Scientist: The target is a DUF4333 domain-containing protein from Mycobacteroides, possibly just one domain of it. Our antibody Fv sits where a helix meets strands and loops.

Target sequence: MAEIPKSQLESDLKQAIKAKTGTSMRTVECKGPLKGQIGFKQYCVATAETDGSSAGVEVTATSVKGDGIDYDIEFVPAS

Starting Fv: VH: QVQLVQSGAEVKKPGSSVKVSCKASGGTISTKYTSWVRQAPGQGLEWMGGIHPRKDYINYAQKFQGRVTITADESTSTAYMELSSLRSEDTAVYYCARLSLSISSRRLYAVWGQGTMVTVSS VL: QSVLTQPPSVSGAPGQRVTISCTGGNSNIGSDMFAHWYQQLPGAAPKLLIYGRDDRASGVPDRFSGSQSGTSASLAITGLQADDEADYYCQSFDIFNFLFFFGGGTQLTVL

Computed backbone of the complex, before any changes:
């Protein structure tokens, strides 16, 4: 039963978006956890700290090894 | 990896419509956002819009809003772009492409179809 | 009108280094945008060359490199070869409005 809990996923995404784009997100709100099933998709909304603009984020589990889950992050239209 | 194969060249009269298809093959996932980009002779690349077939998300560049319709058939892994009220300025090569939307992938970021020449002349 | 500005042309001799700039307007390239680079050989579809800051697409030789600072991105080509003669496009993605922007393109001539 490997998964990344909702709150951990949200924190991880906030850090990843900052690291890759330089954009500070005020919040990242995911619909749930990332289950450790290859191809599992989770959807989140990231809200920019500067002006409250929102971006949709699709997270896809790509591998599961022991307790670790690798994933891809893809931007999608918000809502 | 994924390959995008487009329908053949078309010759159209002003005022008519054209519908170009883009079939994804290879790889098992055909749910990714697919863009349409055109290029008039001697000109640059111009993004027209795109669709995420599984999520039914469609977005159009403002310039083409009202004239372009982008659809997809998930069962055949095919996206379509239809441009109406054609003018001579719409003569261009039309590409489908999967432009990169990922920030943490080791996969290829973008793949392009071979292009479809659409000629609008009387 | 292009939101991303590239020089219309650049040229270089075989073996030399050339750079191609891509400058965003007020907010298009910088901390909020990714820059990607495409090569378009005559008669061909564009091909991904560089994605993100400096990641090369599969099969792209290391004499192609990308960098980004502020609102500007740069593609560098060293050891210029005749078959590098092509058009080069930068591209950005507005993650908030879900919009894609291409630069106007730069024609590279190898003399």
């Amino acid at each position: 039963m490997a998964e990344i809990p909702k709150s951990q996923l949200e924190s991880d995404l906030k850090q990843a978006i900052k690291a890759k784009t330089g954009t500070s997100m005020r919040t990242v709100e995911c619909k749930g956890p990332l289950k450790g099933q290859i191809g599992f998709k989770q959807y989140c909304v990231a809200t920019a700290e500067t002006d409250g603009s929102s971006a949709g984020v699709e997270v896809t589990a790509t591998s599961v090894k022991g307790d670790g889950i690798d994933y891809d992050i893809e931007f999608v239209p918000a809502s | 990896q994924v390959q995008l194969v487009q329908s053949g060249a078309e010759v159209k009269k002003p005022g008519s419509s054209v519908k170009v298809s883009c079939k994804a093959s290879g790889g098992t996932i055909s749910t990714k956002y697919t863009s349409w980009v055109r290029q008039a002779p001697g000109q640059g690349l111009e993004w027209m819009g795109g669709i995420h077939p599984r999520k039914d998300y469609i977005n159009y560049a403002q310039k083409f809003q009202g004239r372009v319709t982008i659809t997809a058939d998930e069962s055949t892994s095919t996206a379509y772009m239809e441009l109406s009220s054609l003018r001579s300025e719409d003569t261009a090569v039309y590409y489908c492409a999967r432009l990169s939307l990922s920030i943490s992938s080791r996969r290829l970021y973008a793949v392009w179809g071979q292009g479809t020449m659409v000629t609008v002349s009387s | 009108q292009s939101v991303l500005t590239q020089p219309p042309s650049v040229s270089g001799a075989p073996g030399q280094r050339v750079t191609i700039s891509c400058t965003g307007g007020n907010s298009n390239i910088g901390s909020d945008m990714f820059a990607h680079w495409y090569q378009q050989l005559p008669g061909a579809a564009p091909k991904l060359l560089i994605y993100g800051r400096d990641d090369r697409a599969s099969g792209v030789p290391d004499r192609f490199s990308g960098s980004q600072s502020g609102t500007s991105a740069s593609l560098a080509i060293t050891g210029l070869q005749a078959d590098d003669e092509a058009d080069y496009y930068c591209q950005s993605f507005d993650i908030f409005n879900f919009l894609f922007f291409f630069g106007g393109g730069t024609q590279l001539t190898v003399l």

Colleague: Every structure and outcome here is predicted, with no binding measured. HC and LC mark the antibody's heavy and light chain residues, numbered sequentially along each chain; unmarked residues are the target's.

Scientist: HC Leu101, in CDR-H3, rests against Glu74 and pairs its backbone with Phe75. Does HC Leu101 to Trp strengthen binding?

Colleague: No, predicted binding roughly matches the start, which remains the current lead. The tryptophan keeps the backbone pairing but leans on Lys20 instead of Glu74, apparently an even trade.

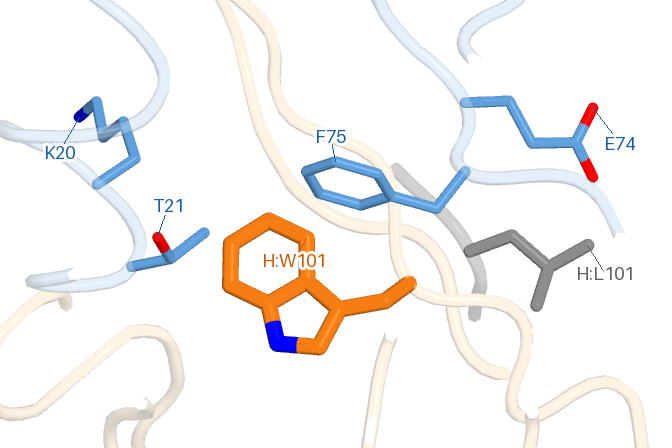
HC Leu101 to Trp near Lys20, Glu74 and Phe75, with the old side chain gray, the new one orange and target residues blue. These views use one predicted model apiece and draw its polar contacts as dashes; the text counts only contacts that most of the models share.

Scientist: Suppose that same position beside Glu74 takes HC Leu101 to Thr. What happens?

Colleague: Predicted binding increases greatly, making this the current lead. Threonine keeps the pairing, nestles against Phe75 and adds hydrogen bonds to Glu74 and the Phe75 backbone. A small, beta-branched side chain probably suits this strand-like pairing.

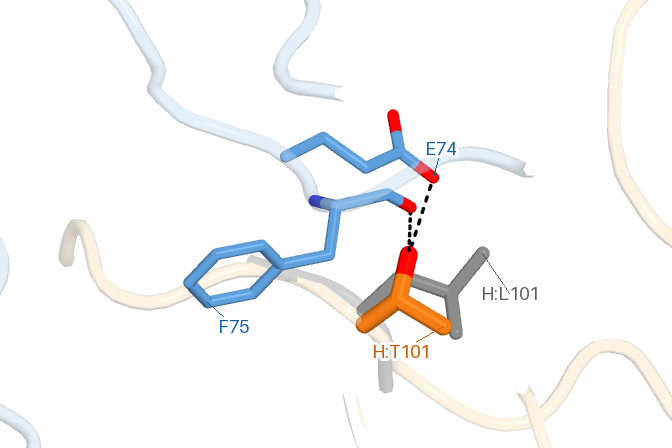
HC Leu101 to Thr beside Glu74 and Phe75.

Scientist: Characterise HC Lys55 to Arg, HC Tyr57 to Phe, HC Thr101 to Val and HC Arg106 to Ser together. The old residues respectively graze Ser79, contact Pro77, bond to Glu74 and Phe75, and form a salt bridge with Asp70.

Colleague: Neutral in the prediction, so none is kept. HC Arg55 reaches Tyr43, Val76 and the Pro77 and Ser79 backbones, HC Phe57 stays on Pro77, and HC Ser106 bonds to Asp72. HC Val101 retains only the backbone pairing among its hydrogen bonds, so either threonine's shape matters more than its hydroxyl or the other replacements compensate.

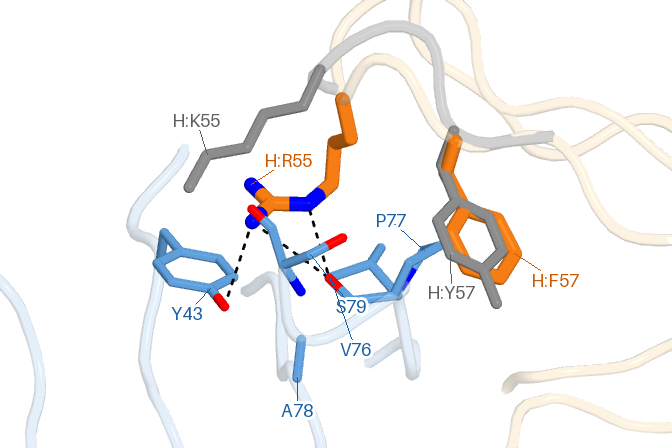
HC Lys55 to Arg and HC Tyr57 to Phe near Tyr43, Val76, Pro77 and Ser79.

Scientist: HC Ser102 bonds to the Ile73 backbone, and LC Phe93 lies against Phe75. Does combining HC Ser102 to Val, LC Phe93 to Tyr, HC Tyr57 to Phe at Pro77 and HC Arg106 to Pro at Asp70 help?

Colleague: No, modelled binding weakens, and the current lead stands. HC Val102 touches Glu74 but gives up the Ile73 bond, HC Pro106 loses the salt bridge, and LC Tyr93 only skims Phe75. HC Thr101 also releases Glu74. Any of these losses could contribute.

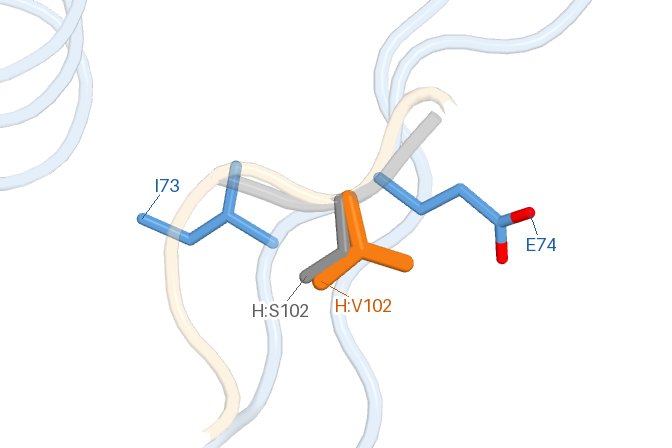
HC Ser102 to Val beside Ile73 and Glu74.

Scientist: HC Ser104 also bonds to the Ile73 backbone. What happens with HC Ser104 to Thr?

Colleague: Predicted binding stays put, so serine remains. Threonine preserves that bond, adds one to Asp72 and touches both residues, yet the extra contacts bring no evident benefit.

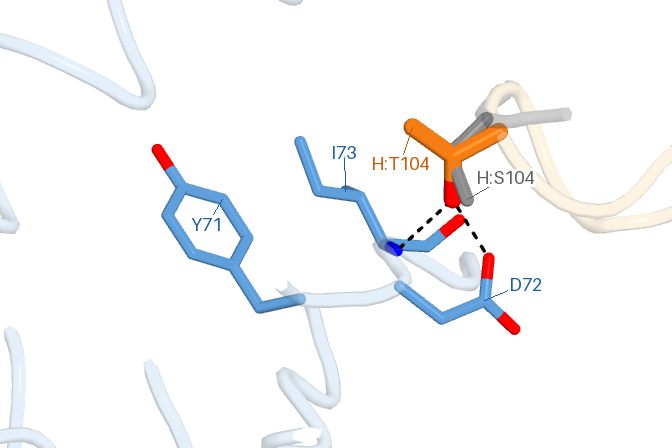
HC Ser104 to Thr near Tyr71, Asp72 and Ile73.

Scientist: LC Phe98 covers Val76 and Pro77, and LC Arg53 bonds to the Ala19 backbone. Characterise LC Phe98 to Arg and LC Arg53 to Met, with HC Thr101 to Val at Glu74 and HC Arg106 to Lys at Asp70.

Colleague: Very unfavourable: predicted binding suffers badly, and the variant is dropped. The antibody cannot be placed reliably, so its contacts are unknown. A charge on the nonpolar Val76 and Pro77 is a plausible culprit, but nothing isolates it.

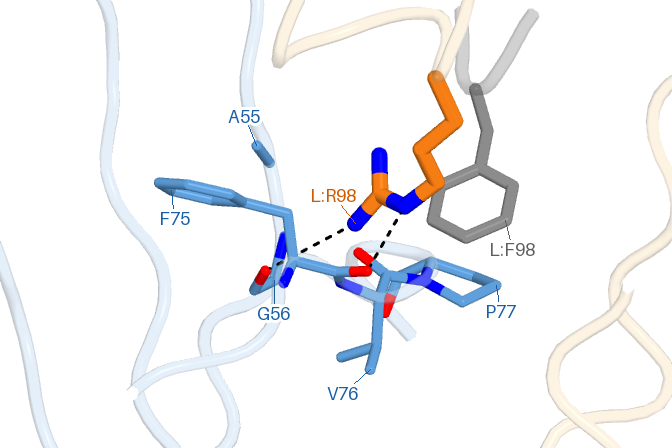
LC Phe98 to Arg, with Phe75, Val76 and Pro77.

Scientist: HC Ile103 sits among Ile17, Lys20, Ile73 and Phe75. Does HC Ile103 to Phe, with HC Thr101 to Val beside Glu74, improve binding?

Colleague: No, computed binding weakens sharply, and neither is kept. Both backbone pairings survive, but the ring misses Ile17, HC Val101 loses Glu74, and LC Phe34 leaves Phe75. Valine was tolerated in an earlier combination, so I suspect the ring fits poorly between helix and strand.

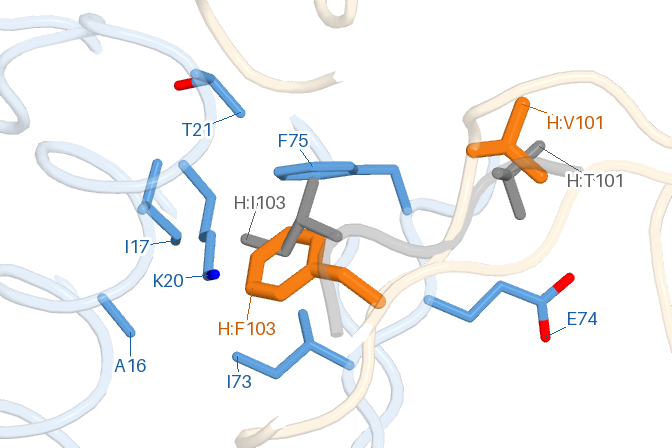
HC Ile103 to Phe and HC Thr101 to Val among Ile17, Lys20, Ile73, Glu74 and Phe75.

Scientist: LC Phe96, in CDR-L3, spans Thr23, Met25, Ala48 and Ser53 through Ala55. Suppose we introduce LC Phe96 to His, plus HC Arg106 to Lys at the Asp70 salt bridge.

Colleague: Predicted binding decreases steeply, so the current lead holds. Histidine contacts only Ser53, with a hydrogen bond, while HC Lys106 just brushes Asp72. The smaller, polar ring probably cannot replace that broad packing, though the lost salt bridge may also count.

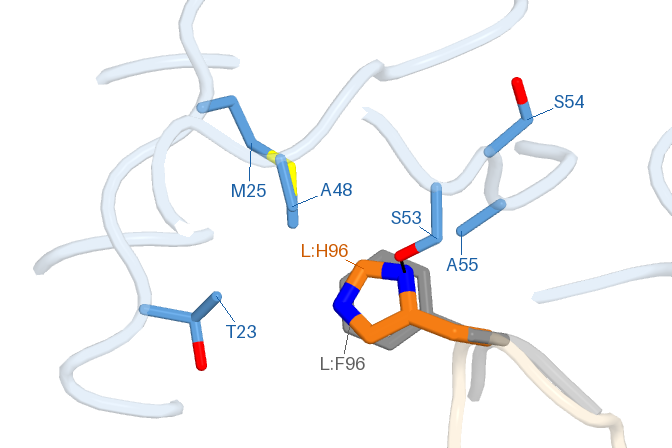
LC Phe96 to His near Thr23, Met25, Ala48, Ser53 and Ala55.

Scientist: Characterise LC Ile95 to Leu with HC Ser102 to Ile. The former position contacts Ala55 and Phe75, the latter the Ile73 backbone.

Colleague: Unfavourable: modelled binding suffers, and both are discarded. LC Leu95 keeps Phe75 but loses Ala55, and HC Ile102 swaps the hydrogen bond for contact with Glu74. Both variants with a nonpolar side chain there fare worse, hinting that the hydroxyl matters, though neither tests it alone.

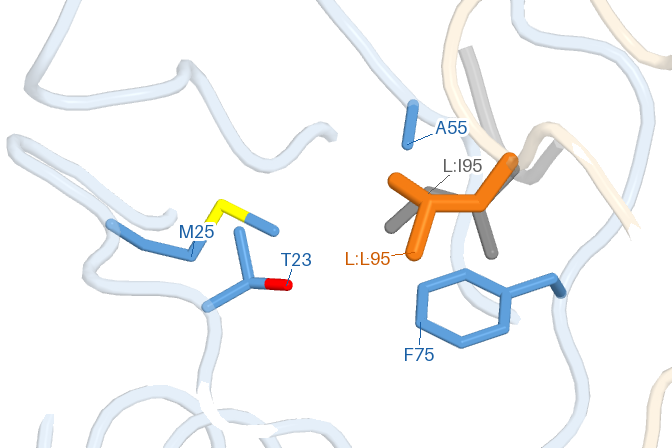
LC Ile95 to Leu near Ala55 and Phe75.

Scientist: In CDR-H2, HC Arg54 bonds to Tyr43, HC Lys55 grazes Ser79 and HC Tyr57 meets Pro77, while LC Phe34 touches Thr21 and Phe75. Do HC Arg54 to Lys, HC Lys55 to Tyr, HC Tyr57 to Phe and LC Phe34 to Trp strengthen binding?

Colleague: Yes, stronger binding is predicted, and all four enter the current lead. HC Lys54 forms a salt bridge with Glu58. HC Tyr55 bonds to Glu58 too and lies across Tyr43, Val76 and Pro77. HC Phe57 keeps Pro77, and LC Trp34 touches just Thr21. The fuller CDR-H2 contact likely helps, but the credit cannot be divided.

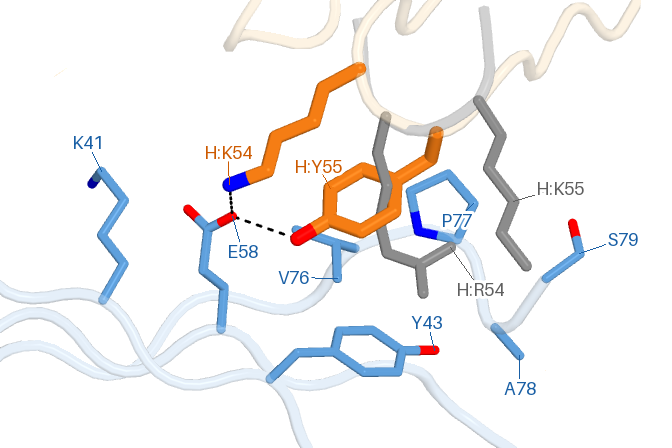
HC Lys55 to Tyr and HC Arg54 to Lys near Tyr43, Glu58, Val76 and Pro77.

Scientist: Back at Val76 and Pro77, what happens with LC Phe98 to Met alone?

Colleague: Predicted binding decreases, so phenylalanine stays. Methionine touches the same residues, but HC His52 leaves Pro77, and HC Thr101 and HC Ser104 lose bonds to the target backbone. The rigid ring may brace its neighbours better than a flexible chain.

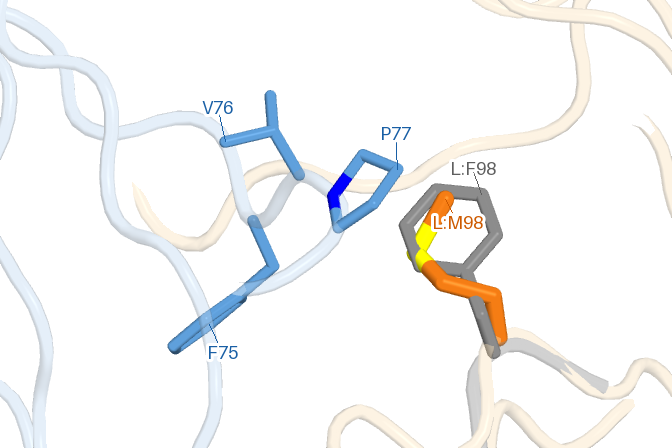
LC Phe98 to Met beside Phe75, Val76 and Pro77.

Scientist: LC Ser31 pairs its backbone with Thr23, and LC Asp55 forms a salt bridge with Lys20. Characterise LC Ser31 to Val with LC Asp55 to Leu.

Colleague: Neutral: computed binding is essentially unaltered, and neither is adopted. Neither new residue holds a lasting contact, suggesting that those polar links contribute little.

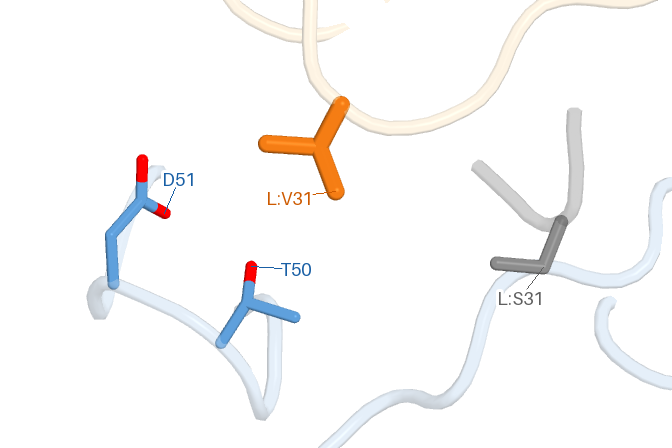
LC Ser31 to Val, with the old binder overlaid on the new pose and Thr50 and Asp51 drawn.

Scientist: Does LC Ser31 to Thr alone, at that Thr23 contact, improve binding?

Colleague: No, predicted binding about matches the current lead, which stays. Threonine loses the pairing and merely brushes Gly22, again suggesting a tolerant position.

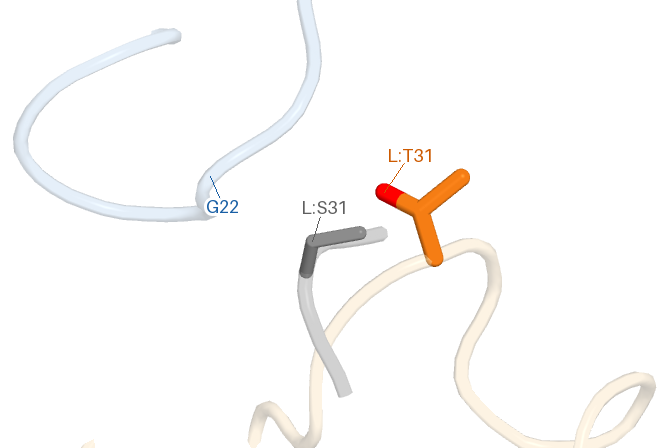
LC Ser31 to Thr near Gly22, with the old binder overlaid on the new pose.

Scientist: HC Ser100 has no persistent target contact, and LC Arg53 now bonds to the Lys20 backbone. What happens with HC Ser100 to Ile and LC Arg53 to Asn?

Colleague: Predicted binding increases, and both join the current lead. Neither steadily touches the target. LC Phe98 gains Phe75, while HC Thr101 loses its extra bond to that residue's backbone. These contacts don't clearly explain the gain; an indirect effect on loop shape is possible.

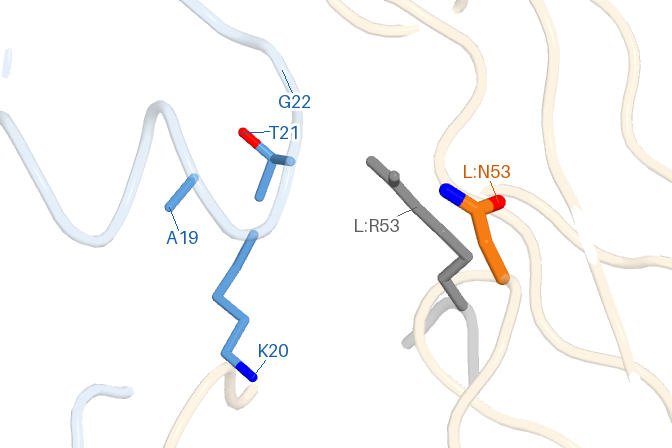
LC Arg53 to Asn near Ala19, Lys20, Thr21 and Gly22.

Scientist: Characterise HC Thr28 to Ser, HC Arg106 to Glu, LC Ser31 to Ala and LC Met33 to Leu. HC Arg106 now only skims Thr62 and Asp72, LC Ser31 bonds to Thr23, and the others make no regular contact.

Colleague: Neutral in the model, so none carries forward. LC Ala31 rests against Thr23, and the others stay clear of the target. These positions seem peripheral.

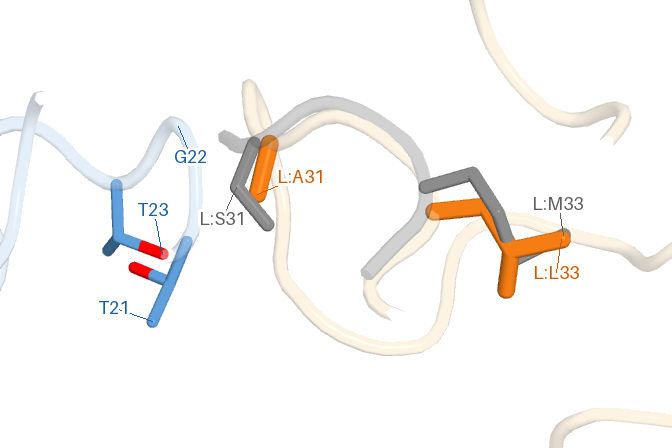
LC Ser31 to Ala and LC Met33 to Leu near Thr21, Gly22 and Thr23.

Scientist: Which design is best overall?

Colleague: The current lead, with a confidently modelled interface and far stronger predicted binding than the start. It carries HC Lys54, Tyr55, Phe57, Ile100 and Thr101, plus LC Trp34 and Asn53.

Final Fv: VH: QVQLVQSGAEVKKPGSSVKVSCKASGGTISTKYTSWVRQAPGQGLEWMGGIHPKYDFINYAQKFQGRVTITADESTSTAYMELSSLRSEDTAVYYCARLITSISSRRLYAVWGQGTMVTVSS VL: QSVLTQPPSVSGAPGQRVTISCTGGNSNIGSDMWAHWYQQLPGAAPKLLIYGNDDRASGVPDRFSGSQSGTSASLAITGLQADDEADYYCQSFDIFNFLFFFGGGTQLTVL

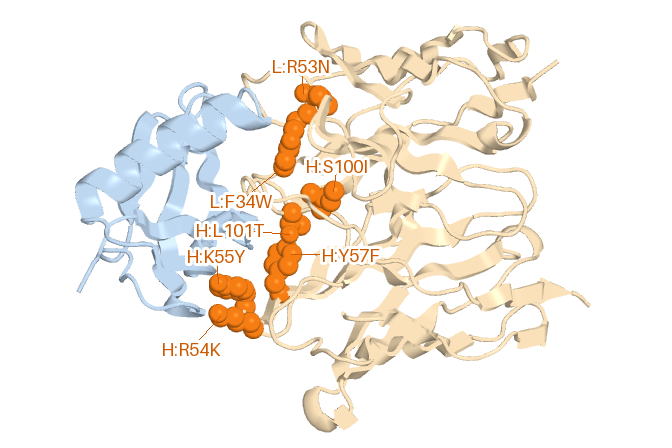
The final complex, with the target pale blue, the binder pale orange and side chains that differ from the start as orange spheres.

Scientist: So what does this target want from a binder?

Colleague: The predictions favour a CDR-H3 that pairs with the Ile73 to Phe75 strand, using small, branched HC Thr101, hydroxyl-bearing HC Ser102 and aliphatic HC Ile103 reaching Ile17. They favour nonpolar CDR-L3 packing, with LC Phe93 and Ile95 on Phe75, LC Phe96 across the Met25 patch and LC Phe98 over Val76 and Pro77. In CDR-H2, they favour positive HC Lys54 by Glu58 and aromatic HC Tyr55 on Tyr43.

They argue against replacing LC Phe98 and, less certainly because those replacements come in combinations, against a polar ring at LC position 96, a nonpolar side chain at HC position 102 or an aromatic at HC position 103.